User: The target here is a putative pterin-4-alpha-carbinolamine dehydratase from Spirochaetaceae, possibly one domain of the full protein. Enzymes of this family help recycle the cofactor tetrahydrobiopterin. The binder is a minibinder of 90 residues.
Target sequence: MDKLHMQQCKPCRGDEPALTQDEIELFLEQVPAWKLYQAQEGPRITRGFSFDDFSQALSFTDRVGQLAEQQGHHPRITTEWGKVEVSWWTHKISGLHTNDFIMASRTDKLYDEFSGAAS
Starting binder, the first parent sequence: GHELEIIRHTNARPGLVLDLRYAPQRAFFRDFLEGYIKFDKDDSPEERERKWEEPMRRVRELAEKHGIKIIRVIYGDDPNAADDAARRNQ

Structure prediction before any mutation:
Amino acid sequence: MDKLHMQQCKPCRGDEPALTQDEIELFLEQVPAWKLYQAQEGPRITRGFSFDDFSQALSFTDRVGQLAEQQGHHPRITTEWGKVEVSWWTHKISGLHTNDFIMASRTDKLYDEFSGAAS
Amino acid sequence: GHELEIIRHTNARPGLVLDLRYAPQRAFFRDFLEGYIKFDKDDSPEERERKWEEPMRRVRELAEKHGIKIIRVIYGDDPNAADDAARRNQ
Repeated sequence: MDKLHMQQCKPCRGDEPALTQDEIELFLEQVPAWKLYQAQEGPRITRGFSFDDFSQALSFTDRVGQLAEQQGHHPRITTEWGKVEVSWWTHKISGLHTNDFIMASRTDKLYDEFSGAAS
Repeated sequence: GHELEIIRHTNARPGLVLDLRYAPQRAFFRDFLEGYIKFDKDDSPEERERKWEEPMRRVRELAEKHGIKIIRVIYGDDPNAADDAARRNQ
């Protein structure tokens, strides 16, 4: 299987099963900075990202939004002064799908490029 | 969602909770970015508070423009303190 950040998201049908706990654990090993979070409607994965100010946090949020448009899969983002938190999950299945981990890995790569340019 | 969550800390630092699955929130965010006034790293706390007042007024105006209800304003020192109560269950 190709590295997650190199894969493309695919449309998720509502009748697809959510990833099992064993599958989630294997995917999390590939995105070790992300944490599993149990929301009221099912599991999500989330990661916090640090920045110098609100302007840089907004710029990163915008780039994640552009990535989401390109891949057809959209996150919840909390954008604060110096911090952005990104959460991925698949609403149609009330859980996690491979797409969520693809996007997590792509978000990580985006942050690496962003913070490398910023430092 | 037609609902927007806003974070305002007691130290006047700004925050937005965006659910980009919803087109009204994407359009809101695009408009917000176009009018955003950047903070200067040399700004005093008082200058940052003044600069934040304008974006917050615009957040409310843009939310109305895009049919988005503001349902939560978070006050506190912890940026994630009120988000979905997960932190409160620990």
What does the site look like, and how does the binder sit on it?

Reply: Structures and binding effects alike are computed here; none has been measured. The target offers a helical face with Phe54, Leu58, Asp62 and Glu69, a strand running through Arg76, Ile77, Thr78, Thr79 and Glu80, and loops carrying His74, Pro75, Trp81, Trp89 and His91. The binder's strand 2 pairs with the target strand through backbone hydrogen bonds, while its helix 1 lies against the helical face. "The parent sequence" always means the best design so far.

User: Take Leu16→Thr together with Asp84→Phe. Leu16, on strand 2, shares a backbone hydrogen bond with target Thr79; Asp84, on helix 3, has no steady target contact. What is the net effect on binding?

Reply: A net loss in predicted binding, so the parent sequence stays. The model no longer settles on a reliable pose, so new contacts can't be read. Threonine is smaller and more polar than leucine, which may weaken the strand, but this pair alone can't say which edit matters.

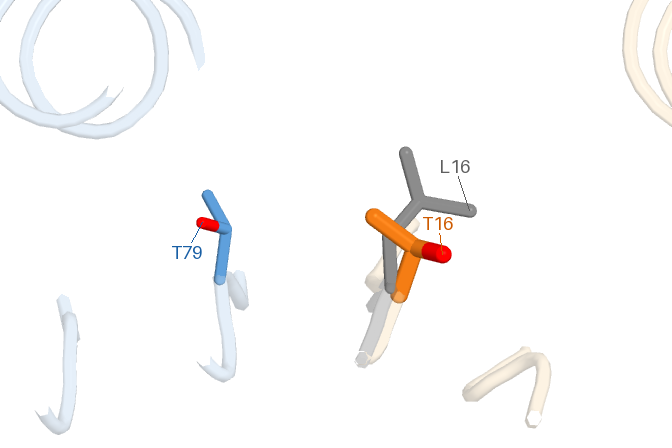
Close-up of Leu16→Thr, with the old side chain in gray, the new one in orange and target Thr79 in blue. The close-ups each come from a single predicted structure, whose polar contacts are dashed; some don't hold up in repeat predictions, and the text doesn't count them.

User: Now Asp84→Glu alone, at that same helix 3 position away from the target. Is it correct to say that this mutant outperforms the parent sequence?

Reply: Incorrect; its predicted binding is on par, and the parent sequence is kept. Glu84 also finds no steady target contact. The edit preserves the negative charge at a place that doesn't meet the target, so a flat result is unsurprising.

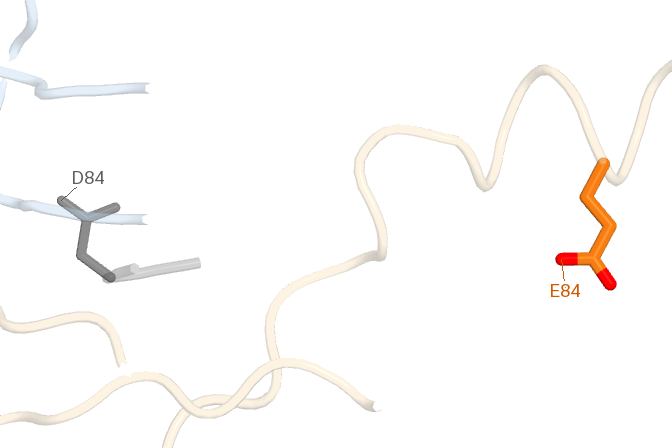
Close-up of Asp84→Glu, with the old binder laid onto the new pose and no target residue close enough to be drawn.

User: Next, Ile7→Met with Arg48→Leu. Ile7, on strand 1, packs against target Glu80; Arg48, on helix 2, has no steady target contact. Briefly: these edits and binding?

Reply: They impair it badly, by prediction, and the parent sequence is unchanged. No trustworthy pose emerges. Methionine is still nonpolar, so the contacts don't explain so large a drop, and the two edits can't be separated.

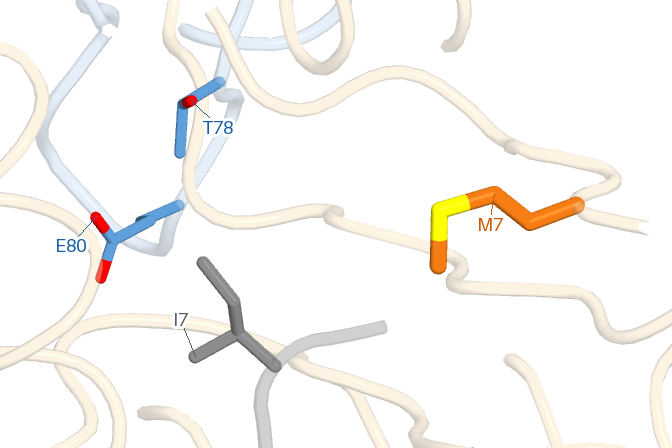
Close-up of Ile7→Met, with the mutant laid onto the parent's pose beside target Thr78 and Glu80.

User: Leu18 on strand 2 shares a backbone hydrogen bond with target Ile77, and Ala86 on helix 3 makes no steady target contact. If we introduced Leu18→Ser and Ala86→Pro, should we expect the binder to improve?

Reply: No, expect a steep decline; the parent sequence carries on. The predicted complex loses its defined arrangement. Serine gives up leucine's nonpolar bulk, and proline tends to disturb helices, so either edit could contribute.

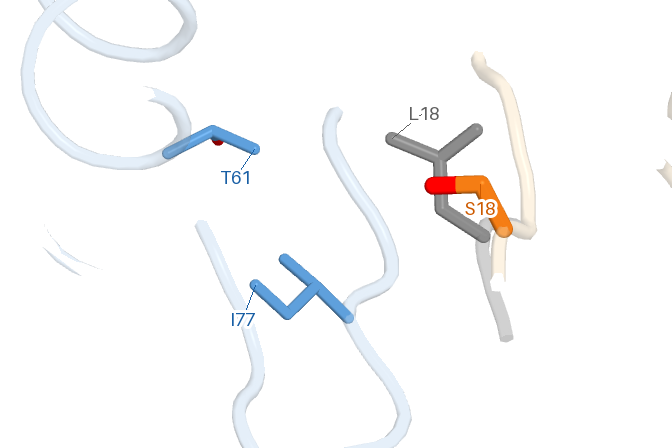
Close-up of Leu18→Ser, with target Thr61 and Ile77.

User: Then consider Ala86→Ile by itself, at that same spot without target contact. Does the mutant retain, exceed or fall short of the parent sequence's binding?

Reply: It retains it, according to the predictions, so nothing is carried forward. Ile86 doesn't reach the target either. The extra nonpolar bulk probably has nothing to act on at the interface.

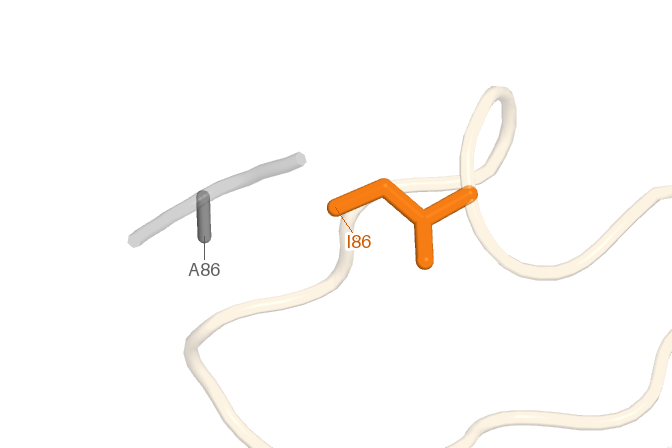
Close-up of Ala86→Ile, with the old binder laid onto the new pose and no target residue close enough to be drawn.

User: What about Leu20→Phe with Arg26→Gln? Would this mutant bind the target less well than the parent sequence?

Reply: In the parent, Leu20 packs on target His74, Pro75 and Ile77 and has a backbone hydrogen bond with Pro75, while Arg26 on helix 1 forms a salt bridge with Glu69. The mutant is predicted to bind about as well, so the parent sequence stands. Phe20 keeps the backbone bond and packs on Gly65, His74 and Ile77; Gln26 holds Glu69 by a hydrogen bond. Binder Tyr36 also gains a hydrogen bond to the backbone of Ser55. Keeping a nonpolar residue at 20 and a polar partner for Glu69 may explain the tolerance.

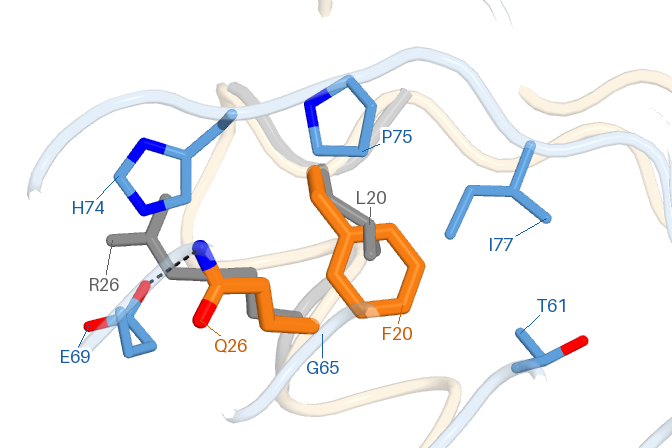
Close-up of Leu20→Phe and Arg26→Gln, with target Thr61, Gly65, Glu69, His74, Pro75 and Ile77.

User: Leu33 on helix 1 packs against target Leu58 and Asp62. What is the net effect of Leu33→Gln?

Reply: A net loss in predicted binding; the parent sequence remains. The model offers no dependable pose for Gln33. A polar side chain is likely a poor replacement for leucine against the nonpolar Leu58.

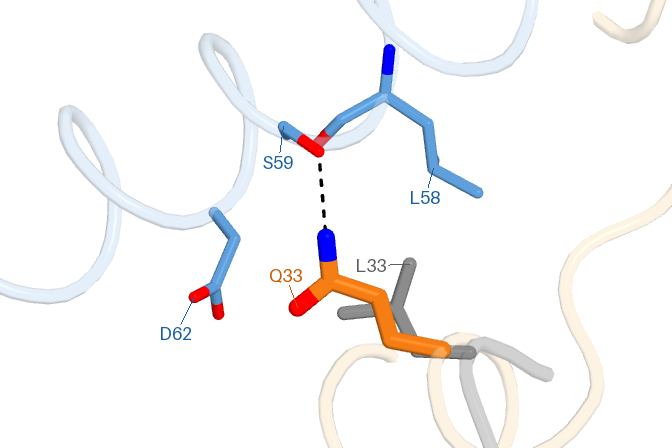
Close-up of Leu33→Gln, with target Leu58, Ser59 and Asp62.

User: Back to Leu16, the strand 2 residue bonded through its backbone to target Thr79. Is it correct to say that Leu16→Pro, on its own, outperforms the parent sequence?

Reply: Incorrect; it is predicted to underperform, and the parent sequence is retained. Again the pose is unreliable. Like threonine, proline lacks leucine's larger nonpolar side chain, and it also has no backbone N-H, which may hamper strand pairing.

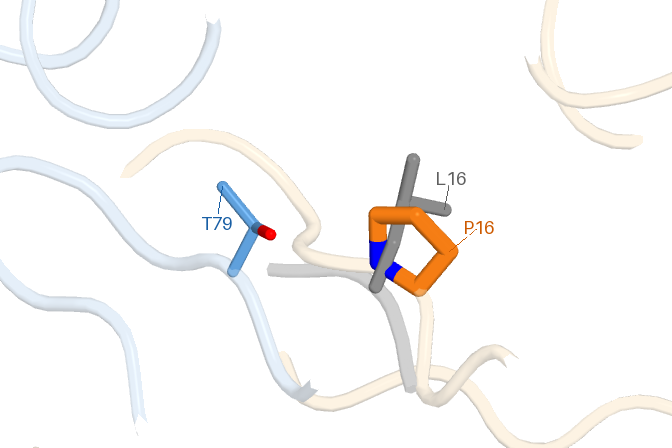
Close-up of Leu16→Pro, with target Thr79.

User: Now two arginines become histidines: Arg21→His and Arg26→His. Arg21 packs on target His74 and Trp89 and hydrogen-bonds to His91; Arg26 salt-bridges Glu69. Briefly, the effect on binding?

Reply: A large predicted impairment, so neither edit is kept. The binding arrangement becomes uncertain. Histidine is shorter and often uncharged, so it may serve Glu69 less well than arginine, but the shared result doesn't assign blame to either position.

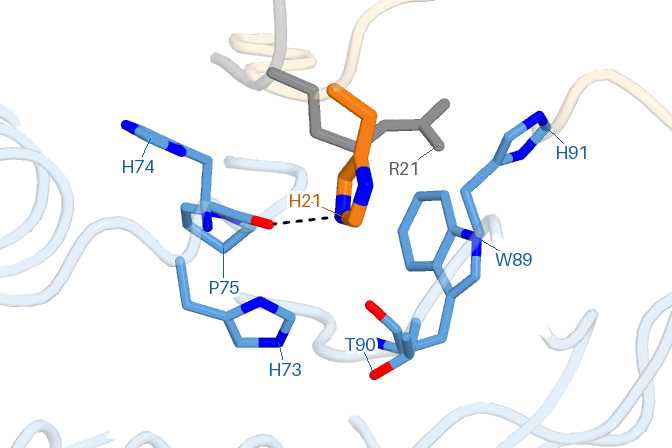
Close-up of Arg21→His, with target His73, His74, Pro75, Trp89, Thr90 and His91.

User: Asp19, on strand 2, only grazes target Pro75 and Arg76. If we introduced Asp19→Val along with Asp84→Asn on the contact-free part of helix 3, should we expect improvement?

Reply: No, the predictions point to a severe decline, and the parent sequence holds. No firm pose survives to show new contacts. Losing a negative charge near Arg76 may hurt, though such light contact hardly accounts for the size of the drop, and the edits came together.

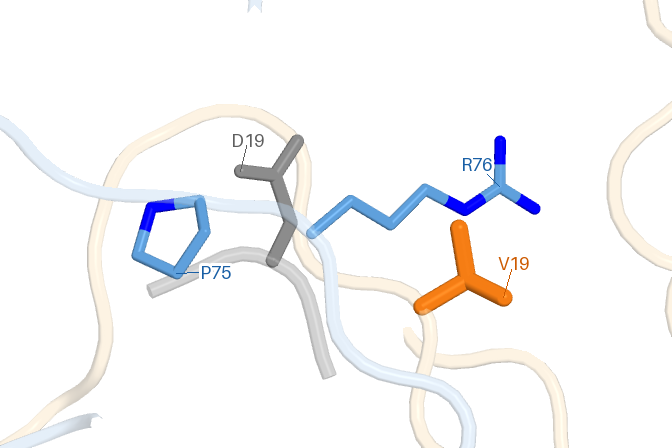
Close-up of Asp19→Val, with the mutant laid onto the parent's pose beside target Pro75 and Arg76.

User: Tyr36, in a loop, packs on target Phe54, Ser55 and Leu58. Does Tyr36→Trp retain, exceed or fall short of the parent sequence's binding?

Reply: It retains it in the predictions, and the parent sequence is unchanged. Trp36 packs on Phe54 and Leu58 and hydrogen-bonds to Ser55. Both residues are large, aromatic and able to hydrogen-bond, which probably makes them interchangeable here.

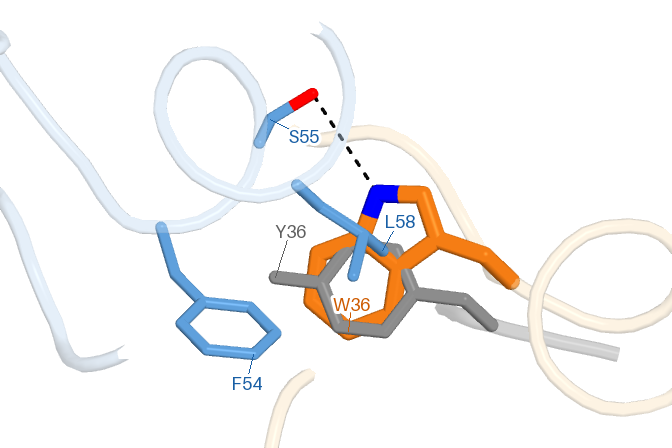
Close-up of Tyr36→Trp, with target Phe54, Ser55 and Leu58.

User: Pro14, on strand 2, packs on target Phe54. Would Pro14→Leu bind less well than the parent sequence?

Reply: No, it is predicted to bind better, and Leu14 joins the parent sequence. Yet Leu14 only skims Phe54, Thr79, Glu80 and Trp81, and binder Arg21 loses its packing on Trp89. The listed contacts don't explain the gain.

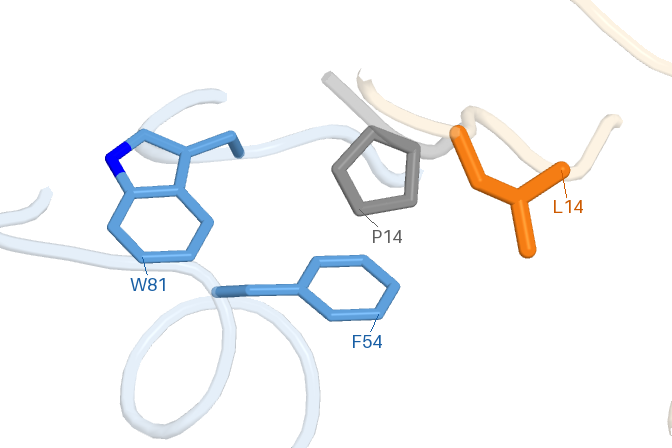
Close-up of Pro14→Leu, with target Phe54 and Trp81.

User: With Leu14 in place, Gly76 on strand 3 has no steady target contact. What is the net effect of Gly76→Arg?

Reply: A net gain in predicted binding, so Arg76 is carried forward too. The binder's new Arg76 packs on target Glu80 and forms a salt bridge with it, while Ile7 loses its packing there. Opposite charges meeting where glycine offered no side chain is the likely reason.

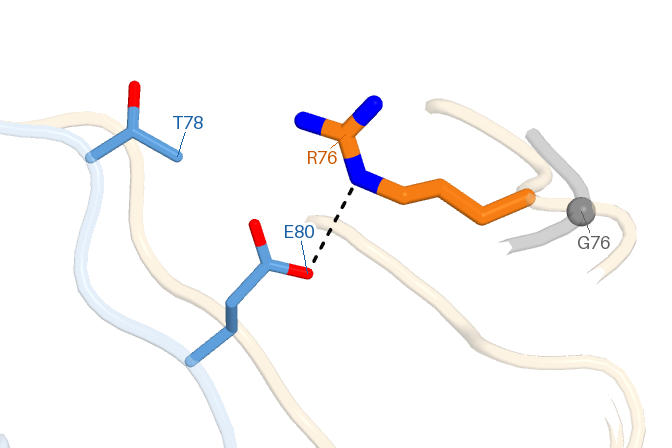
Close-up of Gly76→Arg, with target Thr78 and Glu80.

User: Ala12 on strand 2 and Pro55 on helix 2 both lack steady target contacts. Is it correct to say that Ala12→Gly with Pro55→Phe outperforms the parent sequence?

Reply: Correct; it is predicted to do better, and both edits are adopted. Neither new residue touches the target steadily. Elsewhere, Val17 packs on Thr78, Tyr36 hydrogen-bonds to Ser55 and Lys41 packs on Trp81, while Phe32 loses Phe54. Any benefit seems indirect, and can't be assigned to one edit.

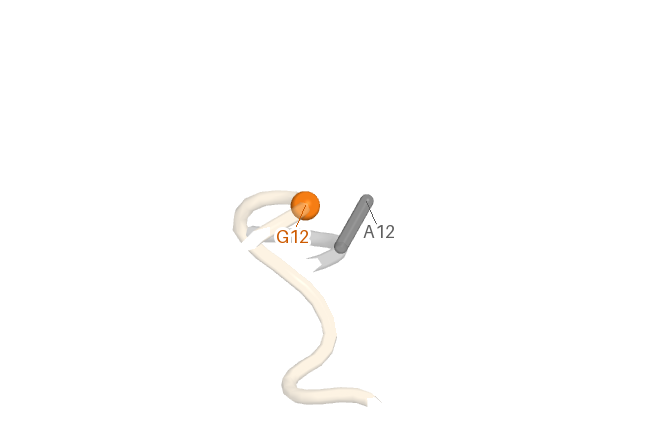
Close-up of Ala12→Gly, with no target residue close enough to be drawn.

User: In this parent, Leu14 packs on target Phe54, and Asp31 on helix 1 has no steady target contact. Briefly: Leu14→Pro with Asp31→Glu, and binding?

Reply: Improved, by prediction, and both edits enter the parent sequence, returning position 14 to proline. Pro14 packs on Phe54 and gains a backbone hydrogen bond with Trp81; Glu31 stays clear of the target. His9 now packs on Trp81 and Phe55 on Phe54, while Val17 loses Thr78 and Tyr36 its packing on Ser55. The added contacts around Phe54 and Trp81 may help, but the edits aren't separated.

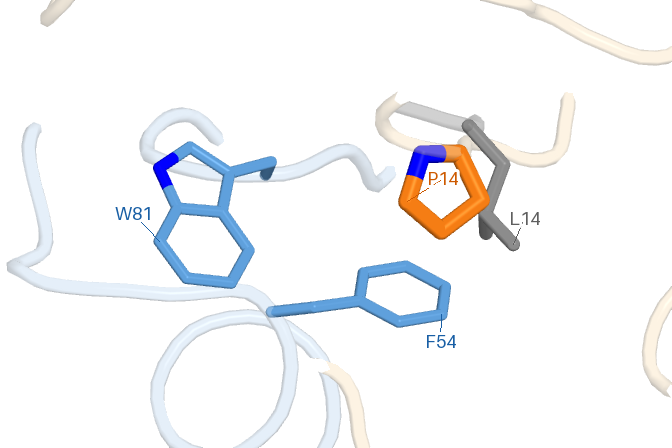
Close-up of Leu14→Pro, with target Phe54 and Trp81.

User: Two loop residues next: Phe39, which packs on target Trp81, and Asn80, whose side chain hydrogen-bonds to the backbone of Phe51. If we introduced Phe39→Val and Asn80→Thr, should we expect improvement?

Reply: No, expect no meaningful change; the parent sequence stays. Val39 packs on Phe54 and Trp81, and Thr80 packs on and hydrogen-bonds to Trp81. Valine remains nonpolar and threonine can still hydrogen-bond, which plausibly preserves the balance.

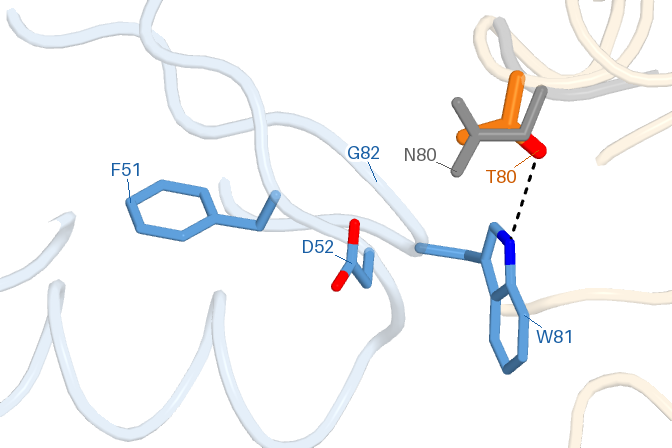
Close-up of Asn80→Thr, with target Phe51, Asp52, Trp81 and Gly82.

User: Asp78, in a loop, lightly touches target Trp81. Does Asp78→Ser retain, exceed or fall short of the parent sequence's binding?

Reply: It retains it, as predicted, and isn't carried forward. Ser78 has the same light touch, and neighbouring Pro79 gains packing on Lys83. The charge at 78 probably matters little.

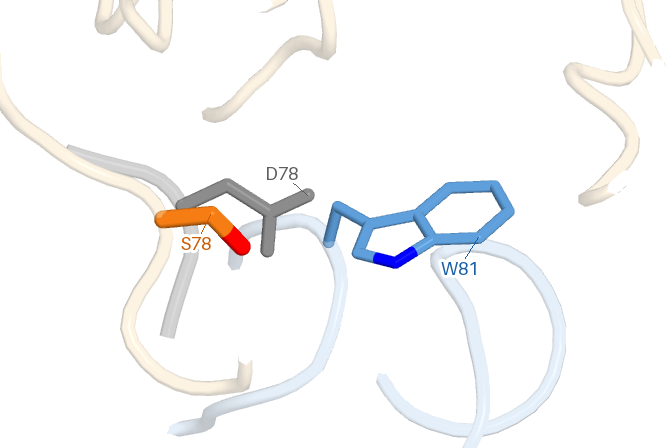
Close-up of Asp78→Ser, with target Trp81.

User: Arg21 now packs on target His74 and Trp89. Would Arg21→Glu bind less well than the parent sequence?

Reply: No, about as well, by prediction, so the parent sequence keeps Arg21. Glu21 packs on His91 instead. One contact may make up for the others, despite the reversed charge.

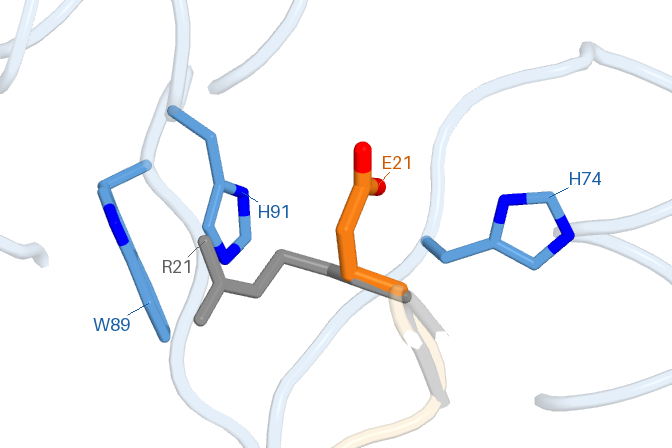
Close-up of Arg21→Glu, with target His74, Trp89 and His91.

User: Which design stands as the overall best?

Reply: The one carrying Ala12→Gly, Asp31→Glu, Pro55→Phe and Gly76→Arg, with Pro14 as at the start. It is predicted to bind far better than the starting binder.
Best design: GHELEIIRHTNGRPGLVLDLRYAPQRAFFREFLEGYIKFDKDDSPEERERKWEEFMRRVRELAEKHGIKIIRVIYRDDPNAADDAARRNQ

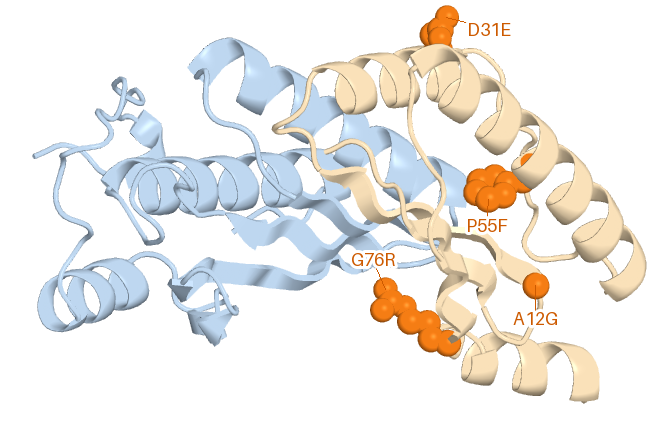
The whole complex, with the target in pale blue, the binder in pale orange and the side chains that differ from the start as orange spheres.

User: So what does this target want from a binder?

Reply: The predictions favor a strand that pairs with the target from Pro75 to Trp81, through binder positions 14, 16, 18 and 20. Keep leucine at 16: threonine (in a pair) and proline (alone) both rank worse. Leucine at 18 looks wise too, though serine was tried only alongside another edit. Position 20 accepts leucine or phenylalanine. Position 14 depends on its surroundings, since leucine and proline each appear in a gain.

Against the helical face, keep nonpolar side chains at 29, 32 and 33, and avoid glutamine at 33. Position 36 suits a large aromatic, tyrosine or tryptophan. Position 26 should offer Glu69 a polar partner, arginine or glutamine; histidine there is doubtful, having been tested only with histidine at 21. Position 21 itself accepts arginine or glutamate.

The clearest single lesson is arginine at 76, which answers the negative charge of Glu80. Near Trp81, position 39 tolerates phenylalanine or valine, and 80 asparagine or threonine. Be wary of replacing Ile7 or Asp19, though their losses came in pairs. Finally, conservative edits far from the target, such as glutamate at 84 or isoleucine at 86, are expected to change little.